Q: The target is the catalytic chain of ferredoxin-thioredoxin reductase from Synechocystis, and the binder is a nanobody.

Target: MTSSDTQNNKTLAAMKNFAEQYAKRTDTYFCSDLSVTAVVIEGLARHKEELGSPLCPCRHYEDKEAEVKNTFWNCPCVPMRERKECHCMLFLTPDNDFAGDAQDIPMETLEEVKASMA

Starting binder: QVQLVESGGGVVQPGRSLRLSCAASGFTDIILIMGWYRQAPGKQRELVAYIGSYSTNTRYADSVKGRFTISRDNSKNTMYLQMNSLKPEDTAVYYCARSYSPYLPPEYWGQGTQVTVSS

Structure prediction before any mutation:
């Protein structure tokens, strides 16, 4: 692996750890299909690398750098912090149609999804 | 310019099939939830089906369950609704929609495509 790939994997692992800890802390669950969870965590990691902050990867923005400075949609975004409203289906309340029963995701699953998105 | 564009509507006899398509363009983000809604004359717009990205998570209105199948091709940024065994009560304008949240109504809508089921 190159230096760039090693740094990207560290960011991916950091976003994984954040997501797992935050789900547990907030009593929320990952999607019943963990491939969705994996895609979103990869998206957060990519935004962290490219923009310096984990801007929500599941919203359309006219200007991502401006949104990063505004902070509202930086994960965990204001809607998630205030009312457990996650637009990425990353942190789902148990009553949600998409909610699974997992709060952990294997690193191998993240790496497989990242490779398939290349 | 973000767009959702429906196609595939038409006039068909009861018992026949139609396939609707929705092409999404201009979005720079992960589109996790897409759905089909319909509005019959004099009625409120109602959910027909929705589908999650990278997922088999699908939900259908009871009135279409077993007859309609929603699907998605992420490589083409296109969603489909296969409508089999069509009935006159399926007559409506069908809208493609994108939601940012499973907790909120959709924020982006297509222009709609008319489906008319009559003898």
């Amino acid at each position: 692996m190159t230096s760039s790939d090693t740094q990207n994997n560290k960011t991916l692992a950091a976003m994984k750890n954040f997501a797992e800890q935050y789900a547990k802390r907030t009593d929320t669950y990952f999607c019943s299909d963990l491939s969705v969870t994996a895609v979103v965590i990869e998206g957060l990691a990519r935004h962290k690398e490219e923009l310096g902050s984990p801007l929500c990867p599941c919203r359309h923005y006219e200007d991502k750098e401006a949104e990063v400075k505004n902070t509202f949609w930086n994960c965990p975004c204001v809607p998630m912090r205030e009312r457990k409203e996650c637009h990425c289906m990353l942190f789902l309340t148990p009553d949600n149609d998409f909610a699974g029963d997992a709060q952990d995701i294997p690193m191998e699953t993240l790496e497989e999804v990242k490779a398939s998105m290349a | 310019q973000v767009q959702l564009v429906e196609s595939g509507g038409g006039v068909v006899q009861p018992g026949r099939s139609l396939r609707l398509s929705c092409a999404a363009s201009g979005f720079t983000d992960i589109i996790l939830i897409m759905g089909w809604y319909r509005q019959a004359p004099g009625k409120q717009r109602e959910l027909v089906a929705y589908i999650g990205s990278y997922s088999t998570n699908t939900r259908y209105a009871d009135s279409v369950k077993g007859r309609f199948t929603i699907s998605r091709d992420n490589s083409k940024n296109t969603m489909y609704l296969q409508m089999n065994s069509l009935k006159p009560e399926d007559t409506a304008v069908y809208y493609c929609a994108r939601s940012y949240s499973p907790y909120l109504p959709p924020e982006y809508w297509g222009q709609g495509t008319q489906v008319t089921v009559s003898s």

What is the site like?

A: It spans a helix bearing target Val36 and Val39, and loops bearing Asp33, His60, His87, Met89 and Phe98. All structures and binding outcomes here are computed, not measured. Numbering is sequential along each chain, not by an antibody scheme. Swapped residues are always the binder's, and their contact partners the target's.

Q: Thr56 in CDR2 only grazes Asp33. How does Thr56Arg affect recognition?

A: Predicted recognition is essentially the same, so the start remains the running best. Arginine also just brushes Asp33, apparently making little use of its charge.

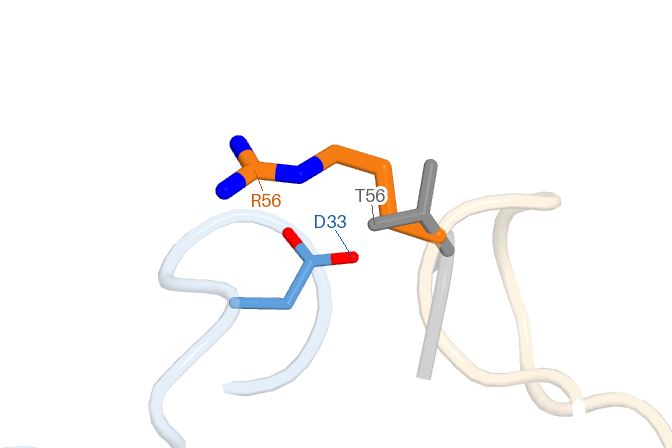
Thr56Arg beside target Asp33, with the old side chain gray, the new one orange and target residues blue. Here and below, any dashes link polar atoms that lie close in one sampled model; some don't hold up in repeat predictions, and the text doesn't count them.

Q: Asp29 in CDR1 rests against Cys58, Arg59 and His60, hydrogen-bonding to that arginine's backbone. Is binding impaired by Asp29Gln?

A: No, it's predicted to be preserved, though the swap isn't kept. Glutamine only skims this loop, suggesting the aspartate's contacts are dispensable.

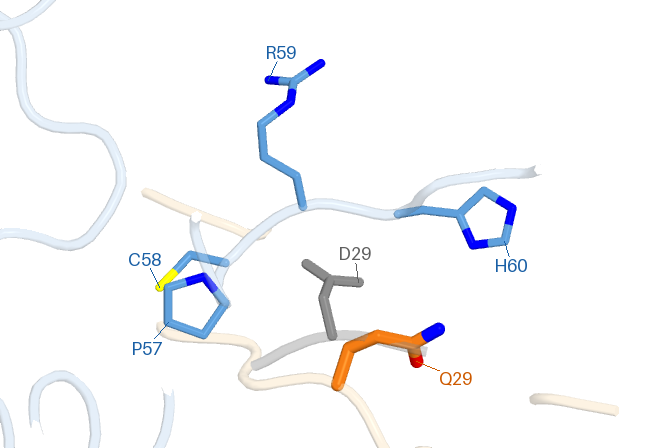
Asp29Gln with target Pro57, Cys58, Arg59 and His60.

Q: Leu104 in CDR3 lies against Glu85. Which way does affinity move with Leu104Arg?

A: Slightly upward in the prediction, making this the running best. The arginine sits near target Arg59, a like charge, but binder Ser101 gains a hydrogen bond to the His87 backbone, which may compensate.

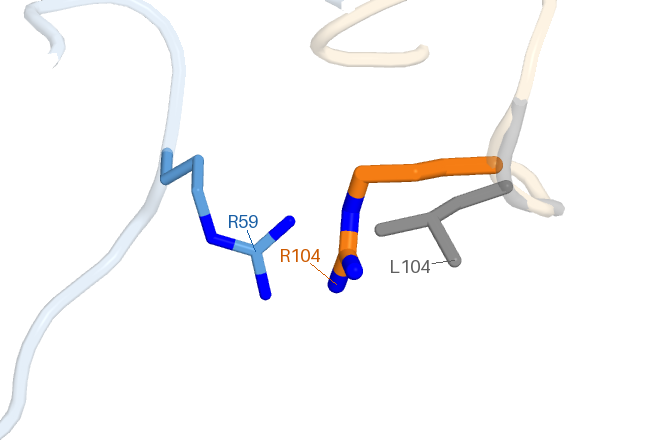
Leu104Arg near target Arg59, with the old binder overlaid on the new pose.

Q: Would Thr56Ser, at that glancing contact with Asp33, bind any differently?

A: Yes, more weakly, as modelled. Serine gains a backbone hydrogen bond to Asp33, but binder Asn57 leaves Phe98 and binder Arg59 loses its salt bridge to Asp97. The neutral Thr56Arg loses those too, so the cause is unclear.

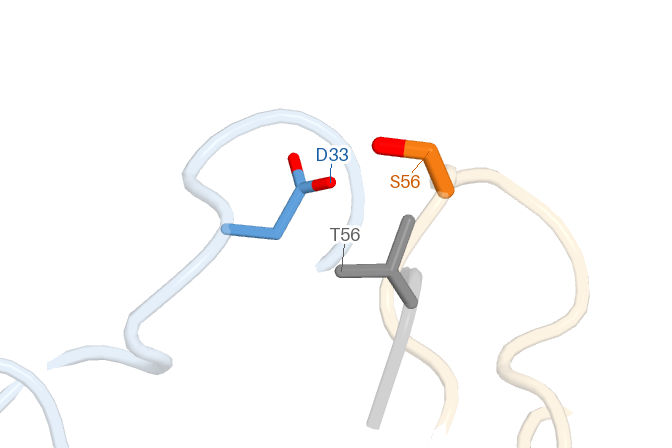
Thr56Ser beside target Asp33.

Q: Tyr103 in CDR3 contacts Glu85, Cys86 and His87 and hydrogen-bonds to Asn96. Does Tyr103Leu favour binding or disfavour it?

A: It disfavours predicted binding. Leucine hardly reaches Asn96 and the binder shifts, plausibly because the ring's packing goes unreplaced.

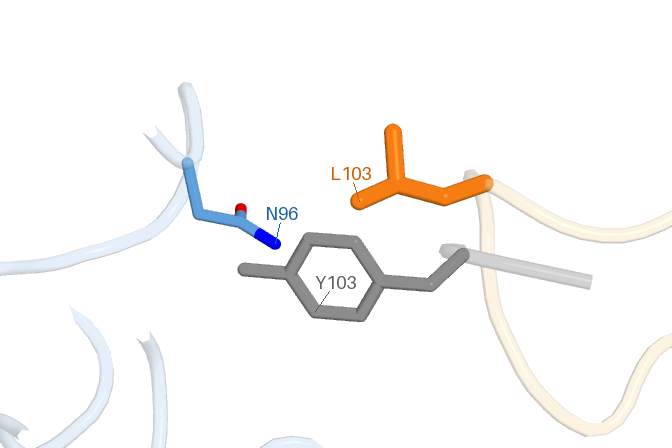
Tyr103Leu near target Asn96, with the old binder overlaid.

Q: In CDR2, Ser53 has no steady partner, while Asn57 hydrogen-bonds to Ser32 and touches Phe98. Will Ser53Ile with Asn57Leu bind worse?

A: No, slightly better by prediction, and both carry forward. Ile53 grazes Val36, and Leu57 settles against Cys31 and Phe98. Added hydrophobic contact may help, but this step cannot separate the swaps.

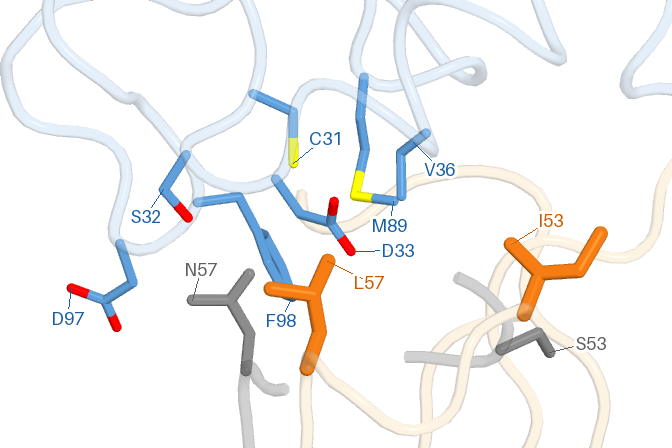
Ser53Ile and Asn57Leu with target residues including Cys31, Ser32, Val36 and Phe98.

Q: Tyr103 now touches only Asn96, keeping its hydrogen bond. What does Tyr103Ser do to recognition?

A: Computed recognition looks much the same, and tyrosine stays. Serine makes no steady contact; perhaps the ring has little packing to lose in this pose.

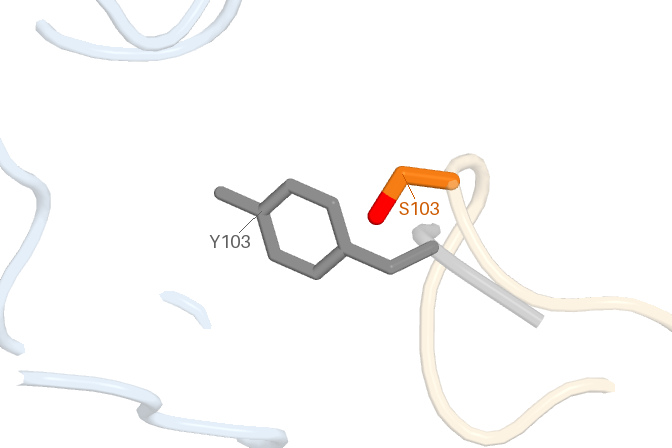
Tyr103Ser, with the old binder overlaid.

Q: Ile33 in CDR1 sits against Met89 and Phe98. Does Ile33Gln impair binding?

A: Yes, predicted binding is impaired. Glutamine keeps Met89 and hydrogen-bonds to the His87 backbone, but loses Phe98. A polar amide probably suits this greasy patch less well.

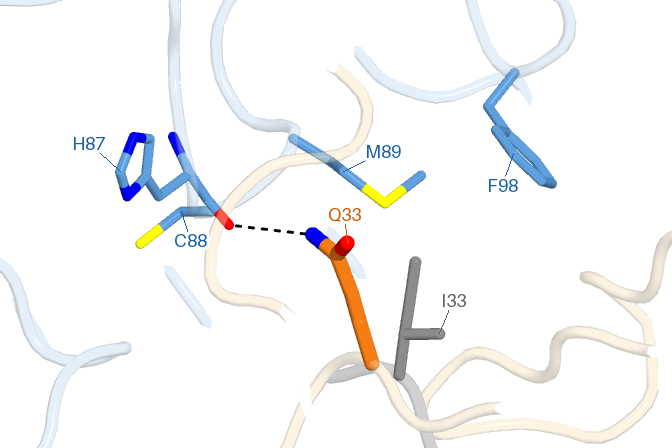
Ile33Gln with target His87, Cys88, Met89 and Phe98.

Q: Ile31 in CDR1 has no lasting target contact. Where does affinity go with Ile31His?

A: Upward, as predicted from the structure, giving a new running best. Histidine has no steady partner either, so the effect may be indirect: binder Ile30 gains Met117, binder Leu32 gains Val36, and binder Ser55 regains Asp33.

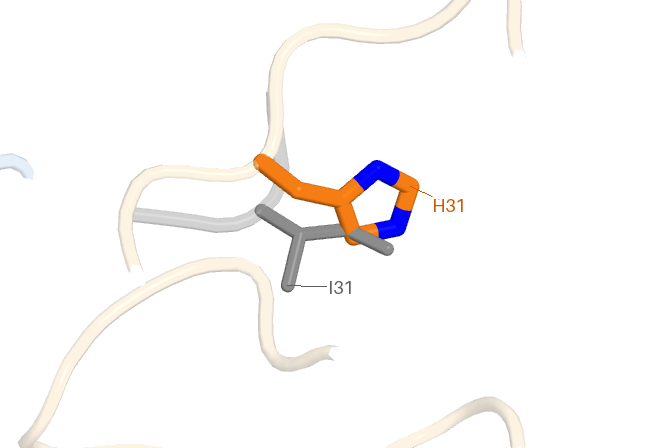
A close-up of Ile31His.

Q: Ile30 in CDR1 now nestles against Val39 and Met117. Would Ile30Phe bind any differently?

A: Yes, far more weakly in the model. The ring keeps both partners and adds Gly43 and Pro57, but the binder loses contacts with Val36 and Asp33. Its bulk may unseat neighbouring residues.

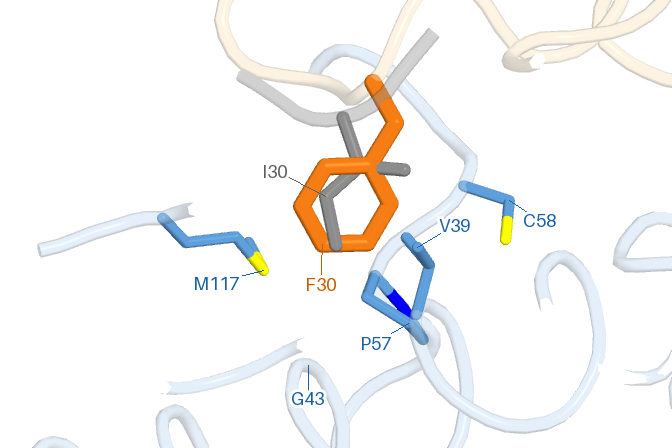
Ile30Phe with target Val39, Gly43, Pro57, Cys58 and Met117.

Q: Leu57 leans on Phe98. Does Leu57Val favour binding or disfavour it?

A: It strongly disfavours modelled binding. Valine still touches Phe98, but binder Tyr103 loses Met89 and Phe98, and binder Ile30 loses Met117. The shorter, beta-branched side chain may disturb the surrounding fit.

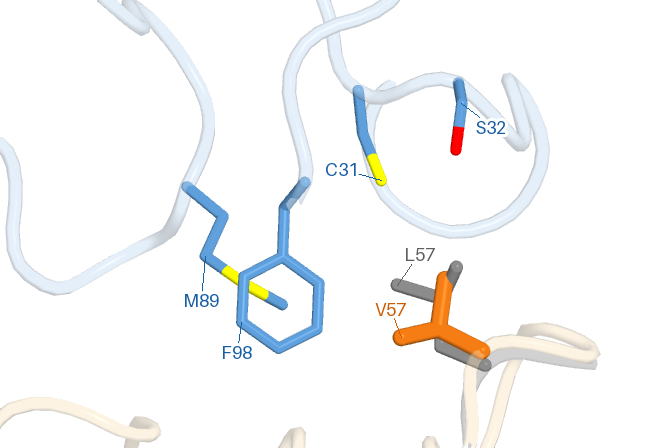
Leu57Val with target Cys31, Ser32, Met89 and Phe98.

Q: Thr56 now hydrogen-bonds through its backbone to Asp33, beside Leu57 on Phe98. Will Thr56Ser with Leu57Asn bind worse?

A: Yes, far worse by prediction. No reliable pose emerges, so there are no contacts to interpret, and neither swap can take sole blame.

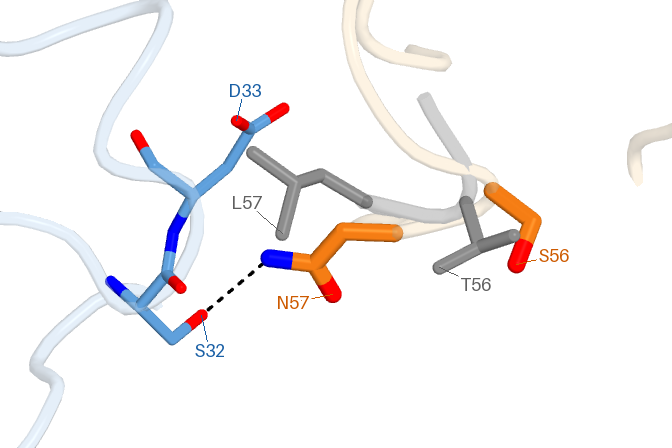
Thr56Ser and Leu57Asn near target Ser32 and Asp33, with the old binder overlaid.

Q: Ser101 in CDR3 hydrogen-bonds to the His87 backbone. How does Ser101Ala affect recognition?

A: Predicted recognition suffers. Alanine touches Met89 instead and the binder moves, suggesting that the hydroxyl helps position the loop.

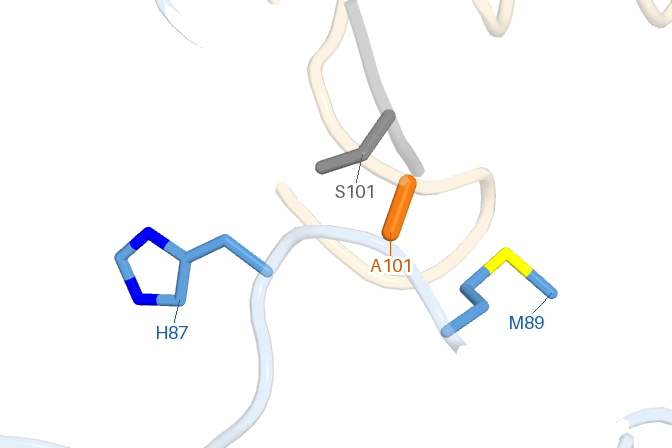
Ser101Ala with target His87 and Met89.

Q: Is binding impaired by Ser101Thr, which keeps a hydroxyl at that His87 contact?

A: Yes, severely, in the prediction. Threonine presses against His87 without the hydrogen bond, and the pose changes. Its extra methyl may keep the hydroxyl from lining up.

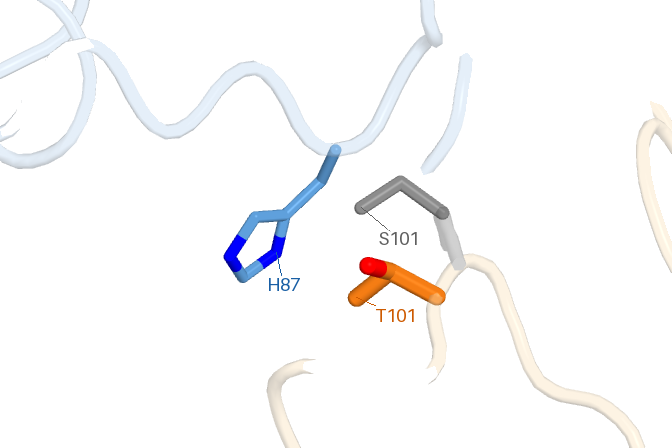
Ser101Thr beside target His87, with the old binder overlaid.

Q: Tyr54 in CDR2 rests on Val39. Which way does Tyr54Ile move affinity?

A: Sharply downward, as computed. Isoleucine meets Asp33, Ser35 and Val36 instead, and the binder shifts. A branched aliphatic side chain seems a poor substitute for the flat ring.

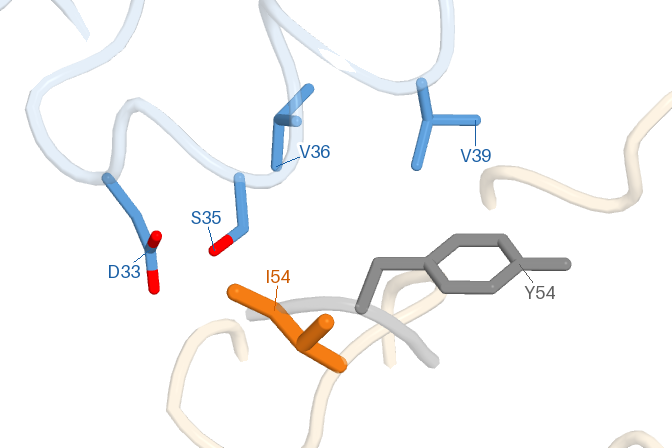
Tyr54Ile with target Asp33, Ser35, Val36 and Val39.

Q: Ile30 and Tyr54 share Val39, with Ile30 also on Met117. Would Ile30Phe plus Tyr54Phe bind any differently?

A: Yes, it's expected to bind far more weakly. In a shifted pose, Phe30 contacts Val39, Pro57 and Cys58, while Phe54 contacts Ser35 and Val39. Ile30Phe is already very costly alone, so this step says little about the tyrosine's hydroxyl.

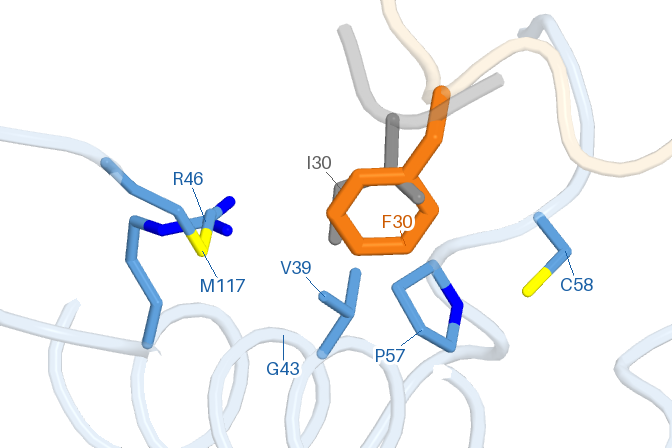
Ile30Phe with target residues including Val39, Pro57, Cys58 and Met117.

Q: Tyr103 now lies against His87, Met89 and Phe98 and hydrogen-bonds to Asn96. Does Tyr103His favour binding or disfavour it?

A: It heavily disfavours predicted binding. Histidine keeps Asn96 and Phe98 but loses the other two as the binder moves. The smaller, more polar ring probably covers this patch poorly.

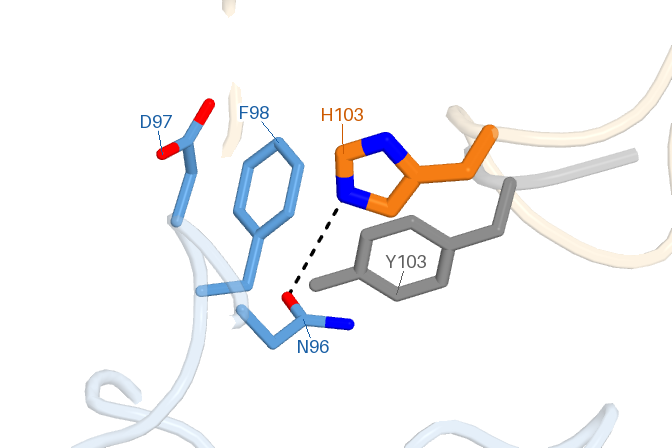
Tyr103His with target Asn96, Asp97 and Phe98, and the old binder overlaid.

Q: Arg104 touches His87 and remains near target Arg59. Is Arg104Tyr going to bind worse?

A: Yes, worse in the model, although tyrosine touches and hydrogen-bonds to both. Losses elsewhere may outweigh that: binder Ile30 leaves Met117, and binder Tyr103 leaves Met89.

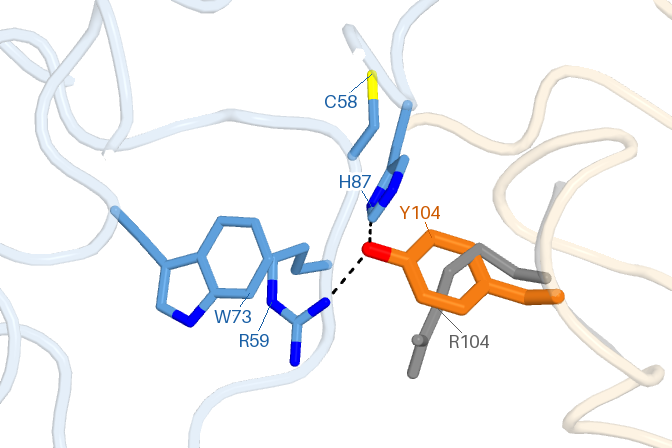
Arg104Tyr with target Cys58, Arg59, Trp73 and His87.

Q: With Ile30 on Val39 and Met117, and Tyr103 on His87, Met89, Asn96 and Phe98, how does Ile30Leu plus Tyr103Glu affect recognition?

A: Predicted recognition suffers greatly. The pose shifts, with Leu30 keeping Val39 but trading Met117 for packing and a backbone hydrogen bond with Pro57. Glu103 retains only the Asn96 bond. Lost hydrophobic contact at either position could be responsible.

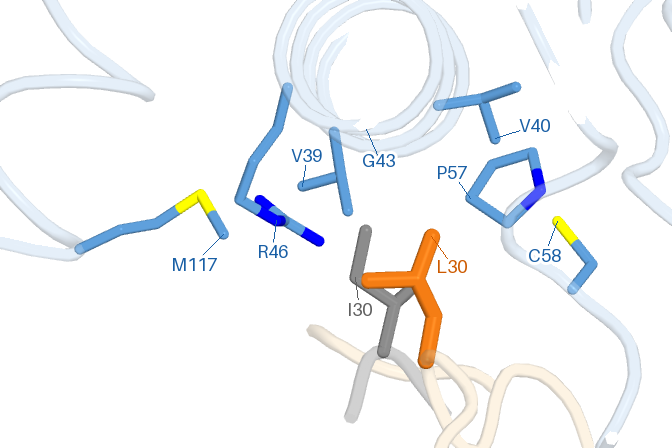
Ile30Leu with target residues including Val39, Pro57 and Met117.

Q: Which design comes out best overall?

A: The one carrying Ile31His, Ser53Ile, Asn57Leu and Leu104Arg. It is predicted to bind far better than the start, with moderate confidence in its interface.

Final binder: QVQLVESGGGVVQPGRSLRLSCAASGFTDIHLIMGWYRQAPGKQRELVAYIGIYSTLTRYADSVKGRFTISRDNSKNTMYLQMNSLKPEDTAVYYCARSYSPYRPPEYWGQGTQVTVSS

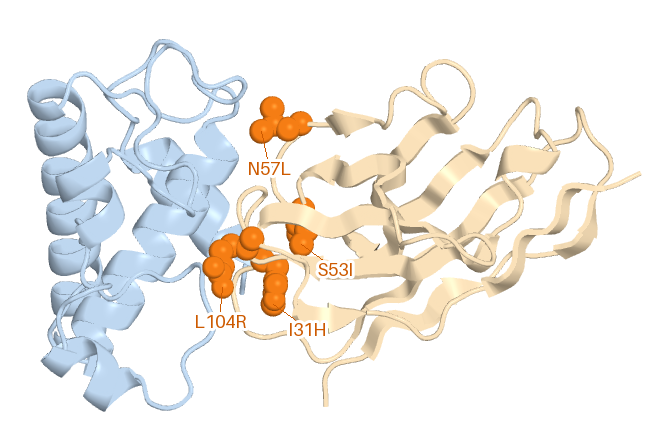
The final complex, with the target pale blue, the binder pale orange and changed side chains as orange spheres.

Q: What does this target want from a binder?

A: The predictions favour a close fit over two largely hydrophobic patches. On the helical side, binder Ile30, Leu32 and an aromatic Tyr54 cover target Val36, Val39, Val40 and Met117. On the loop side, binder Leu57, Pro102 and Tyr103 gather around target Met89 and Phe98, and binder position 33 prefers isoleucine to glutamine.

They also favour a small serine at binder position 101 to bond with the target's His87 backbone, and tyrosine at 103 to bond with Asn96 while covering its surroundings. Binder His31, Thr56 and Arg104 are worth keeping, though their own contacts don't fully explain why.

The predictions argue against extra bulk at binder position 30, valine at 57, and smaller or charged residues at 103 once its ring is well packed. Many weaker variants regain contact with target His60 while losing contacts with Val36, Asp33 or Met117, so a new contact is best judged by what it costs elsewhere.